# Reading a Binder Interface, One Mutant at a Time

The target is a VRR-NUC domain-containing protein from an unclassified member of the Caudoviricetes.

Target sequence: MTPEGKVKKFIDKYMAEHFPEAWKYNPPGGAFGKAGVPDKFFLYKGVLIAIEAKAEDGKPTKLQLRNLQQLKEQGAIAAIVKGENLERMDQIRKAVKELLVKRGVETW

Starting design of the binder: MSESLVAALGSLIQLLANKAEEKGISEEEAQNLIQFMLERIEREAEGKSPEEILELFRKFKKKFGLEED

This is the structural model for those sequences.
Amino acid sequence: MTPEGKVKKFIDKYMAEHFPEAWKYNPPGGAFGKAGVPDKFFLYKGVLIAIEAKAEDGKPTKLQLRNLQQLKEQGAIAAIVKGENLERMDQIRKAVKELLVKRGVETW
Amino acid sequence: MSESLVAALGSLIQLLANKAEEKGISEEEAQNLIQFMLERIEREAEGKSPEEILELFRKFKKKFGLEED
């Protein structure tokens, strides 16, 4: 398994643990990969979450960064996860929860 | 304006989720619908250029009343 593949598995495990009801979708390669589509999408209570997985020493391309920004502008939580970074995943989870509270889907 | 493939994908997912909520479809049923539609798009996208795939997204959005201009 590649280093980036390990990060993808880590993300899957984290999301299954904390968002077991979330819909998940891994876009195919080919034209989608060439267009810089993020590796993983999740949909949780109407919140779209897009995650680009990178090996610890990997860098996102300009296209990947632009795509993540476009998703953010549409209202999604869009992020890069480098390595098996638990703190980063915790930050993403907090952002999702804050958005759900702001939208009135969840209360504190 | 030309729409990126990622923007088309993100908007389709969000529009399908919103449409399901408007119709009172459960979250689980909405997820199944989104999965079904994306799997169909993926099959039709096989071997196509990014531009052709963008047109597939537009066709599906229009077919399901998600984009009316």

The structures here are modelled, and each reported effect is read from how a structure prediction model scores the interface; nothing has been measured.

## Helix 1 and helix 2 against Val37 and Trp23

What happens when the starting design takes three substitutions: Val6 to Pro in helix 1, Leu38 to Glu in helix 2 and Lys48 to Leu in a loop?

The mutant is predicted to be severely damaging, so the starting design remains the current lead. There, Val6 packs against the target's Val37, Pro38, Asn67 and Leu71, Leu38 covers its Trp23 and Tyr25, and Lys48 only grazes its Ala31. The model finds no dependable placement for the mutant, so its new contacts cannot be read. A charged Glu38 probably suits two aromatic rings poorly, but the three effects cannot be separated.

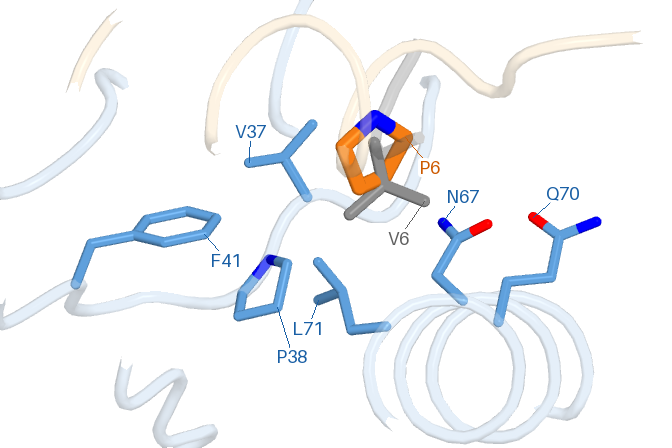
Val6 to Pro, with the old side chain in gray, the new one in orange and target residues including Val37, Pro38, Asn67 and Leu71 in blue. In every panel, a dashed line is a polar contact in that particular model; the text goes by what most predictions agree on, which may be fewer bonds.

Would a gentler pair do better: Leu5 to Ile in helix 1 with Leu38 to Tyr in helix 2?

Computed binding goes down sharply, and the lead is unchanged. Leu5 normally packs on the target's Phe32 and Ala35, and Leu38 on its Trp23 and Tyr25. Again the mutant has no reliable modelled position. Tyr38 is bulkier and more polar than leucine, which may disturb the fit, though Ile5 could share the blame.

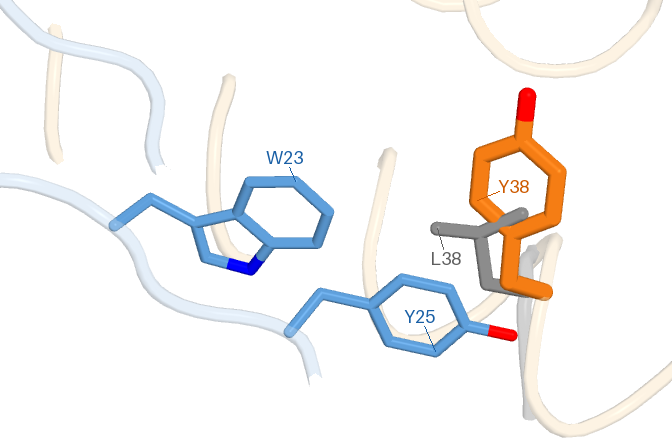
Leu38 to Tyr, laid onto the earlier design's pose, beside the target's Trp23 and Tyr25.

Now take Gln31 to Lys and Glu42 to Leu, both in helix 2, plus Pro50 to Asp in helix 3. Is the interface kept?

Only in part: the predicted effect is strongly negative, and the lead stands. Lys31 keeps what Gln31 had, a hydrogen bond to the backbone of the target's Glu21 and packing on its Trp23. Glu42 gives up its hydrogen bond to Tyr25 and its packing on Pro28; Leu42 packs on Tyr25 and Phe32 instead. Asp50 merely brushes Ala31, where Pro50 had no steady contact. Elsewhere, Leu9 loses Tyr25 and Gln14 loses its bond to the backbone of Gly46. The contacts do not show which change costs most.

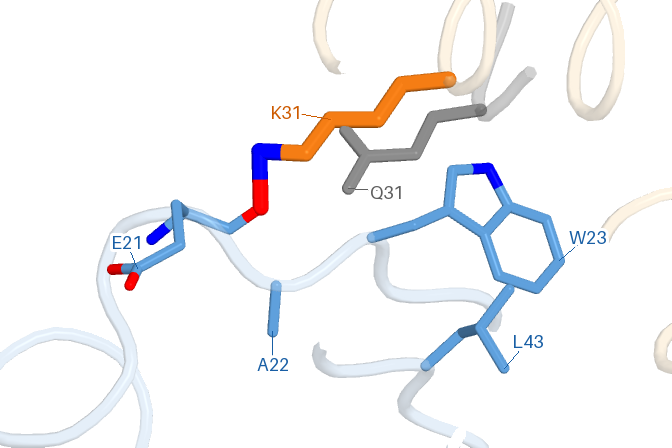
Gln31 to Lys, near the target's Glu21, Ala22, Trp23 and Leu43.

How does the lead respond to Val6 to Ala in helix 1, with Glu27 to Asp and Leu38 to Trp in helix 2?

This mutant ranks far worse and is set aside. Ala6 still touches the target's Val37 and Asn67 but loses Pro38 and Leu71, plausibly because it is smaller than valine. Trp38 retains both of leucine's partners, Trp23 and Tyr25, and Leu5 gains Val37. Asp27 loses the slight contact that Glu27 made with Lys45. Keeping contacts at position 38 is evidently not enough to rescue the combination.

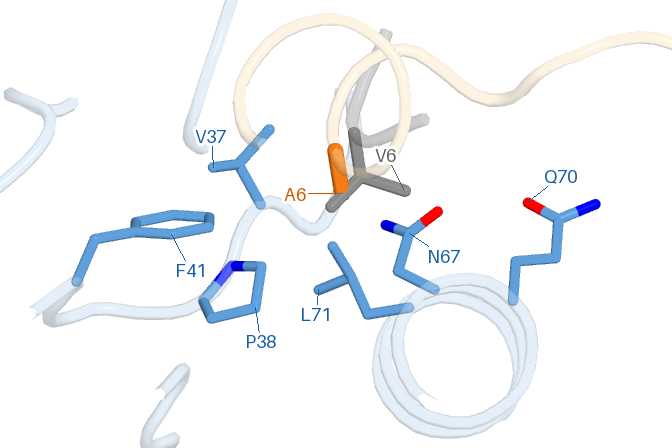
Val6 to Ala, with the target's Val37, Pro38, Asn67 and Leu71 among the residues drawn.

## The middle of helix 1 and the Tyr25 edge

Can helix 1 accept Leu9 to Trp and Ser11 to Ala, while helix 2 takes Glu27 to Asp?

The trio is predicted to destabilize the complex by a wide margin, leaving the lead in place. Leu9 packs on the target's Tyr25 and Phe41, whereas Ser11 and Glu27 make only light contact with Gln74 and Lys45. No trustworthy placement emerges for the mutant. Tryptophan's much larger side chain may be too big for leucine's site, but the other two substitutions are not ruled out.

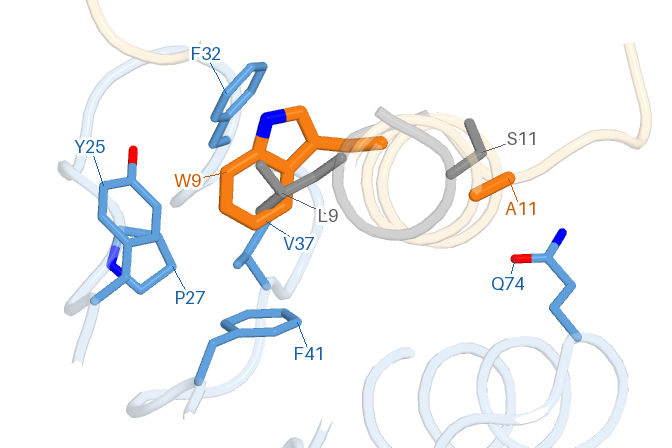
Leu9 to Trp and Ser11 to Ala, with target residues including Tyr25, Phe32, Phe41 and Gln74.

What if helix 2 swaps polar side chains for greasy ones, Gln35 to Phe and Glu42 to Met?

Computed binding goes down heavily, and neither substitution is carried forward. Gln35 had a hydrogen bond to the target's Trp23; Phe35 packs on that residue instead. Glu42 had bonded to Tyr25 and packed on it and Pro28, while Met42 packs on Phe32. Leu9 gains Pro27 and Phe32 but loses Tyr25, Ile13 gains Phe41, and Gln14 loses its bond to the backbone of Gly46. Two nonpolar side chains cannot replace the lost hydrogen bonds, a likely part of the cost.

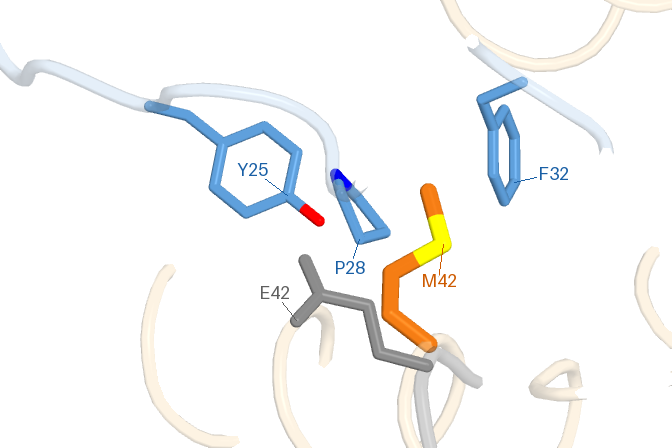
Glu42 to Met, near the target's Tyr25, Pro28 and Phe32.

Is there room in helix 1 for Val6 to Leu, alongside Gly10 to Asp?

The pair is predicted to be highly damaging, and the lead does not change. Val6 sits against the target's Val37, Pro38, Asn67 and Leu71; Gly10 lies lightly against Leu48, Leu71 and Gln74. The mutant's position is too uncertain to compare contacts. Both new side chains are larger, and Asp10 adds charge beside two leucines, so crowding or charge may be responsible.

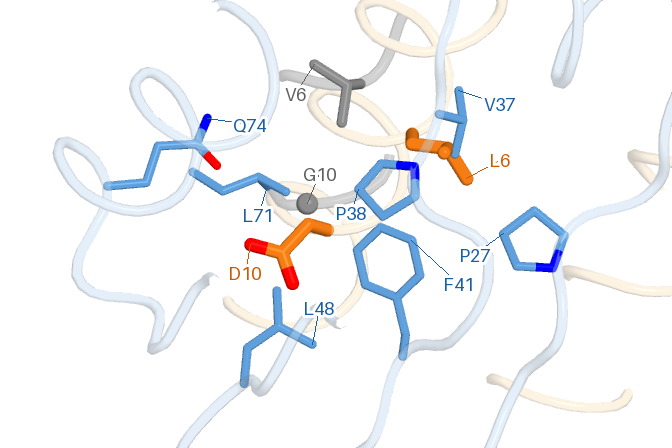
Val6 to Leu and Gly10 to Asp, laid onto the earlier design's pose, with target residues including Val37, Pro38, Leu48 and Leu71.

How do three changes in helix 2 fare together: Glu27 to Met, Ile34 to Val and Leu38 to Met?

The mutant ranks worse, though the drop is less severe than a collapse, and the lead is retained. Val34 still packs on the target's Trp23. Met38 keeps Tyr25 but loses Trp23, and Met27 exchanges a faint contact with Lys45 for one with Glu21. The lost packing between position 38 and Trp23 may contribute.

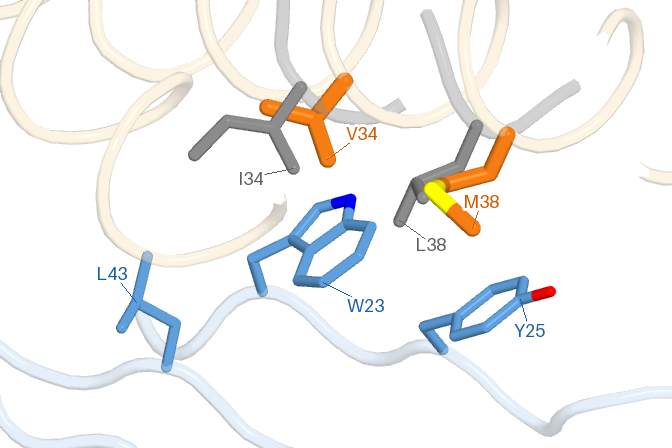
Leu38 to Met and Ile34 to Val, around the target's Trp23, Tyr25 and Leu43.

Suppose Ala17 to His in helix 1 is joined by Glu42 to Thr in helix 2. What then?

The pair is predicted to be tolerated, with computed binding essentially level, so the lead is kept. His17 packs on the target's Leu43 and Gly46, where Ala17 only skimmed Leu43. Thr42 loses the bond to Tyr25 but packs on Pro28 and Phe32. Gln14 trades its bond to the backbone of Gly46 for one to Gln74, and also packs on Leu48. New contacts from the larger His17 may offset the losses at position 42.

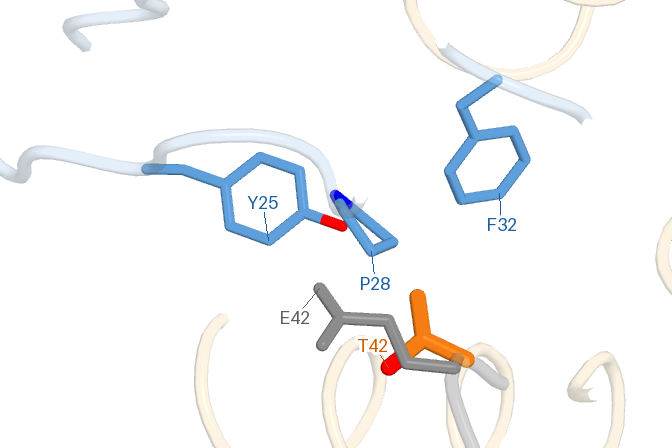
Glu42 to Thr, near the target's Tyr25, Pro28 and Phe32.

## The N-terminal end and the Phe32 surface

Does more bulk help at Leu5 to Phe in helix 1, when Glu42 to Asp and Ala45 to Glu are made in helix 2?

The predicted effect is strongly negative, and the lead holds. Leu5 packs on the target's Phe32 and Ala35, Glu42 bonds to Tyr25, and Ala45 lightly meets Phe32. The mutant yields no dependable pose. Glu45 would bring charge towards an aromatic ring, one possible problem among three.

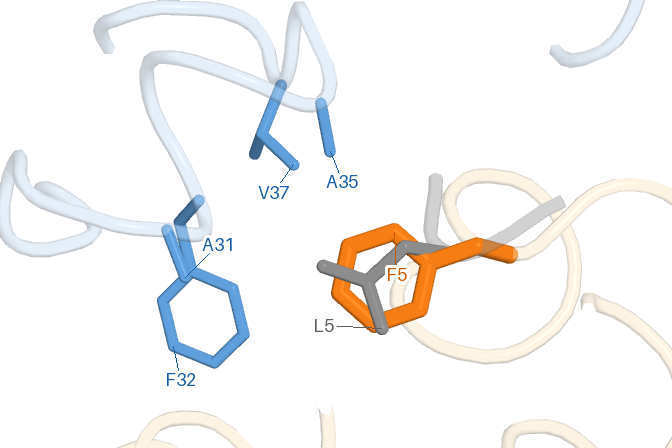
Leu5 to Phe, near the target's Ala31, Phe32, Ala35 and Val37.

What do Met1 to Glu and Ser2 to Pro in the leading loop do, together with Ala7 to Gly in helix 1?

The mutant ranks better and becomes the current lead, so Glu1, Pro2 and Gly7 are carried forward. Neither loop residue has a steady target contact before or after, and Gly7 preserves the backbone hydrogen bond that Ala7 made to the target's Gln74. Gln14 now packs on Leu48 but loses its bond to the backbone of Gly46, while Val6 loses Pro38. These contacts do not explain the gain, nor can it be assigned to one substitution.

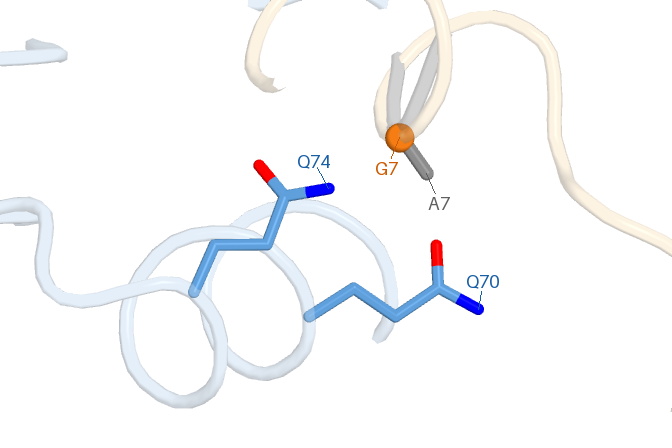
Ala7 to Gly, near the target's Gln70 and Gln74.

Starting from this new lead, what follows from Gly7 to Ala in helix 1, Ile34 to Leu in helix 2 and Ile53 to Leu in helix 3?

Together they are predicted to be severely damaging, and the lead keeps Gly7. Yet Ala7 retains the backbone bond to the target's Gln74, Leu34 still packs on Trp23, and Leu53 on Phe32. Val6 even regains Pro38, while Glu27 loses a hydrogen bond to the backbone of Lys45. The contact changes look too small to account for so large a drop.

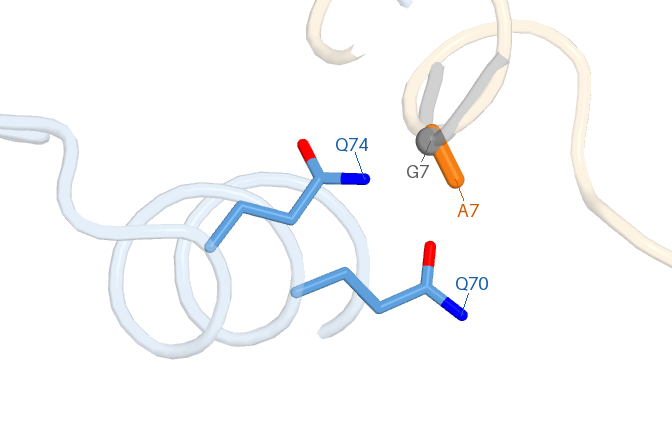
Gly7 to Ala, near the target's Gln70 and Gln74.

## Across the central packing surface and into helix 3

Can Leu9 to Ile in helix 1 work beside Glu27 to Thr and Leu38 to Trp in helix 2?

It ranks far worse, and the lead stays put. Ile9 keeps the target's Tyr25 and Phe41 and adds Val37, but Trp38 holds only Tyr25, not Trp23. Thr27 loses the bond to the backbone of Lys45 and just grazes Glu21. Ile13 gains Tyr25 and Phe41, while Ser4 loses its bond to Gln70, Leu5 loses Ala35 and Gly7 loses its backbone bond to Gln74. The scattered polar losses may outweigh the added packing.

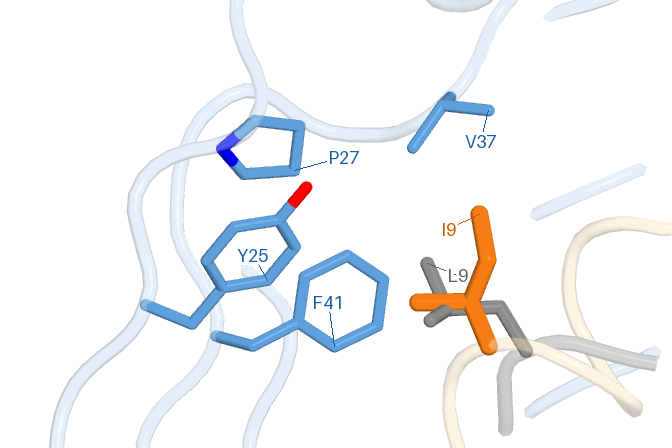
Leu9 to Ile, near the target's Tyr25, Pro27, Val37 and Phe41.

What if both leucines of helix 1 become isoleucine, Leu5 to Ile and Leu9 to Ile, with Glu42 to Met in helix 2?

Computed binding again falls steeply, and the lead is untouched. Ile5 packs on the target's Phe32 as well as Ala35. Ile9 keeps Phe41 and gains Phe32 and Val37, but loses Tyr25. Met42 keeps Pro28 and adds Phe32, at the price of the bond to Tyr25; Glu27 also loses its bond to the backbone of Lys45. Extra nonpolar contact evidently does not compensate here.

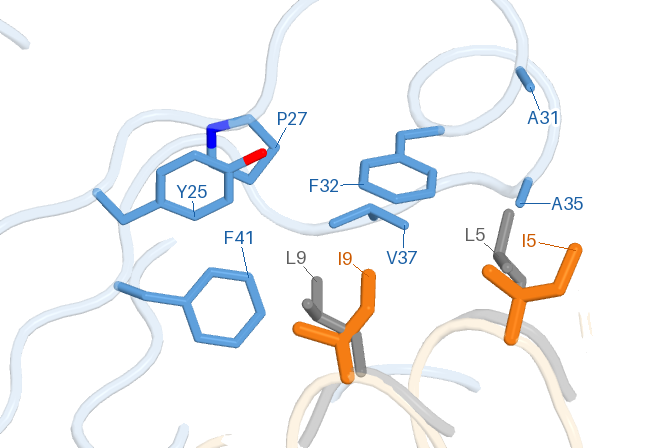
Leu9 to Ile and Leu5 to Ile, with target residues including Tyr25, Phe32, Ala35 and Phe41.

How important might helix 3 be, if Ile53 to Glu is paired with Ile34 to Leu in helix 2?

The pair is predicted to destabilize the complex greatly, so the lead remains. Ile53 packs on the target's Phe32; Glu53 has no steady contact, as might be expected of a charged side chain facing an aromatic one. Leu34 holds Trp23 and adds Tyr25. The whole binder shifts, however: Gly7 loses its backbone bond to Gln74, Leu9 exchanges Tyr25 for Pro27, Ile13 exchanges Leu43 for Phe41, and Ala17 gains Trp23.

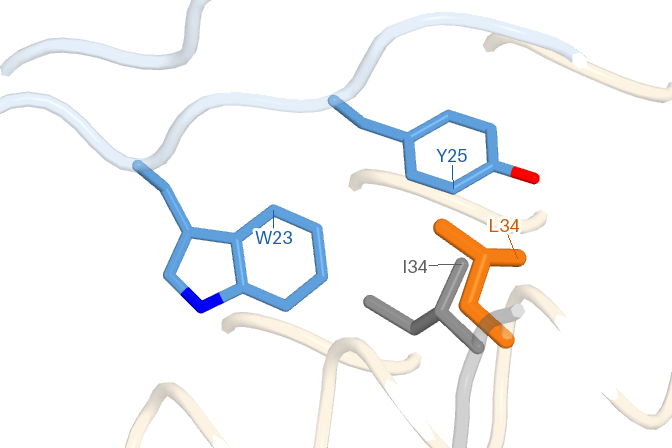
Ile34 to Leu, with the old binder laid onto the new pose, near the target's Trp23 and Tyr25.

Would Ile13 to Trp in helix 1 suit the site, given Gln31 to Ser and Glu42 to Leu in helix 2?

The mutant is predicted to be very damaging and is not adopted. Ile13 packs on the target's Trp23, Leu43 and Leu48; Trp13 keeps only Leu48, adding Val47 and Gly75. Ser31 leaves Glu21 and Trp23 for Lys45 and the backbone of Gly46. Leu42 packs on Trp23, Tyr25 and Phe32 but loses the bond to Tyr25. The binder has moved, possibly to accommodate the larger Trp13, and Glu27 loses its bond to the backbone of Lys45.

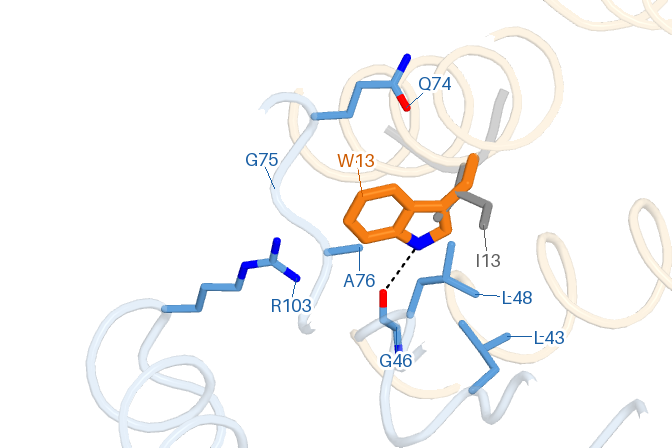
Ile13 to Trp, with the old binder laid onto the new pose, near target residues including Leu43, Leu48 and Gly75.

Is a smaller aromatic any easier: Ile13 to Phe, with Ser11 to Leu in helix 1 and Glu42 to Met in helix 2?

No, the predicted effect is markedly negative and the lead persists. Ile13 packs on the target's Trp23, Leu43 and Leu48, Ser11 barely meets Gln74, and Glu42 bonds to Tyr25. The mutant has no settled pose to inspect. Phe13 is still bulkier than isoleucine, so size may again matter, but the three substitutions are inseparable.

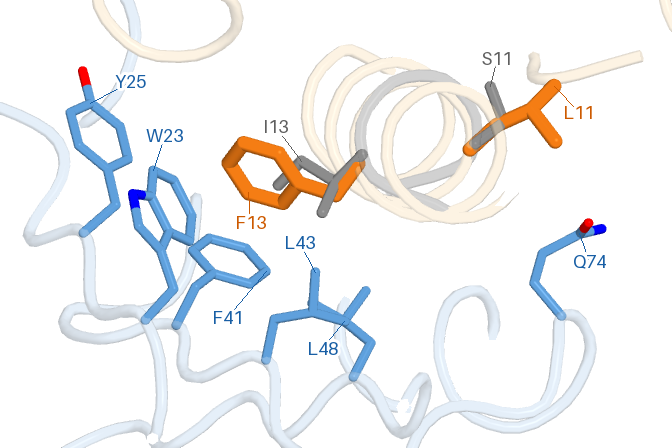
Ile13 to Phe and Ser11 to Leu, with target residues including Trp23, Leu43, Leu48 and Gln74.

And what of Ser4 to Thr in the leading loop with Leu9 to Met in helix 1?

The predicted effect is positive: this mutant ranks better and replaces the current lead, with both substitutions carried forward. Thr4 keeps the hydrogen bond to the target's Gln70, adds one from its backbone and packs on the same residue. Met9 retains Tyr25 and Phe41 and adds Pro27, Phe32 and Val37, perhaps because its long, nonpolar side chain reaches further. Pro2 gains a backbone bond to Gln70, Val6 regains Pro38 and Gln14 its bond to the backbone of Gly46, though Ile13 loses Leu43 and Gln14 loses Leu48. Which substitution matters more is unresolved.

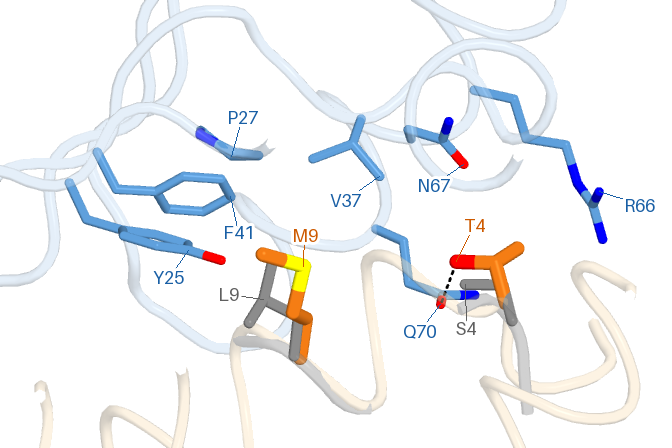
Leu9 to Met and Ser4 to Thr, with target residues including Tyr25, Val37, Phe41 and Gln70.

This last mutant is the overall best, and is predicted to be better than the starting design. It carries Glu1, Pro2, Thr4, Gly7 and Met9.

Final design: EPETLVGAMGSLIQLLANKAEEKGISEEEAQNLIQFMLERIEREAEGKSPEEILELFRKFKKKFGLEED

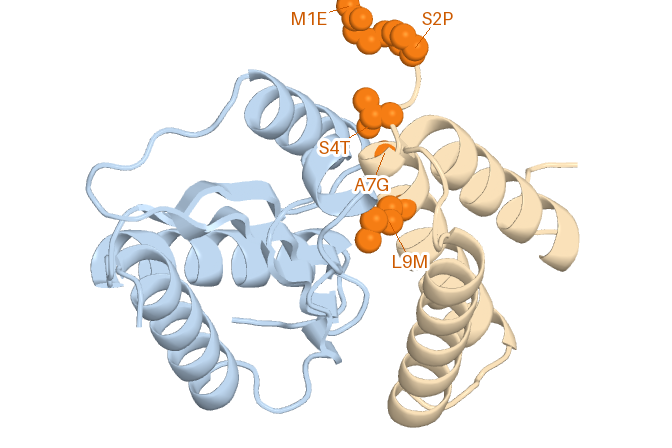
The whole final complex, with the target in pale blue, the binder in pale orange and the side chains that differ from the start as orange spheres.

## What this target wants from a binder

The predictions favor a nonpolar face on helix 1. Leu5 meets the target's Phe32 and Ala35, Val6 meets Val37, Pro38, Asn67 and Leu71, and Ile13 meets Trp23 and Leu48. Every replacement tried at these three positions falls in a far worse mutant, always with other substitutions, so keeping them is prudent rather than proven necessary. Position 9 favors a nonpolar side chain with reach: methionine appears in the best design, while tryptophan and isoleucine appear only in losing combinations.

On helix 2, Ile34 and Leu38 cover Trp23, with Leu38 also reaching Tyr25. No alternative at either position appears in an improved mutant. Polar side chains belong around them: Gln31 bonds to the backbone of Glu21, Gln35 to Trp23, and Glu42 to Tyr25. Leucine or methionine at position 42 accompanies large predicted losses, but threonine, paired with His17, is tolerated, so that bond is not clearly essential.

At the N-terminal end, Thr4 and a backbone bond from Gly7 engage Gln70 and Gln74. On helix 3, Ile53 and Phe57 offer nonpolar contact to Phe32. The predictions advise against charge facing the aromatic residues and against oversized aromatics in the helix 1 packing, with the caution that no substitution here was tested alone.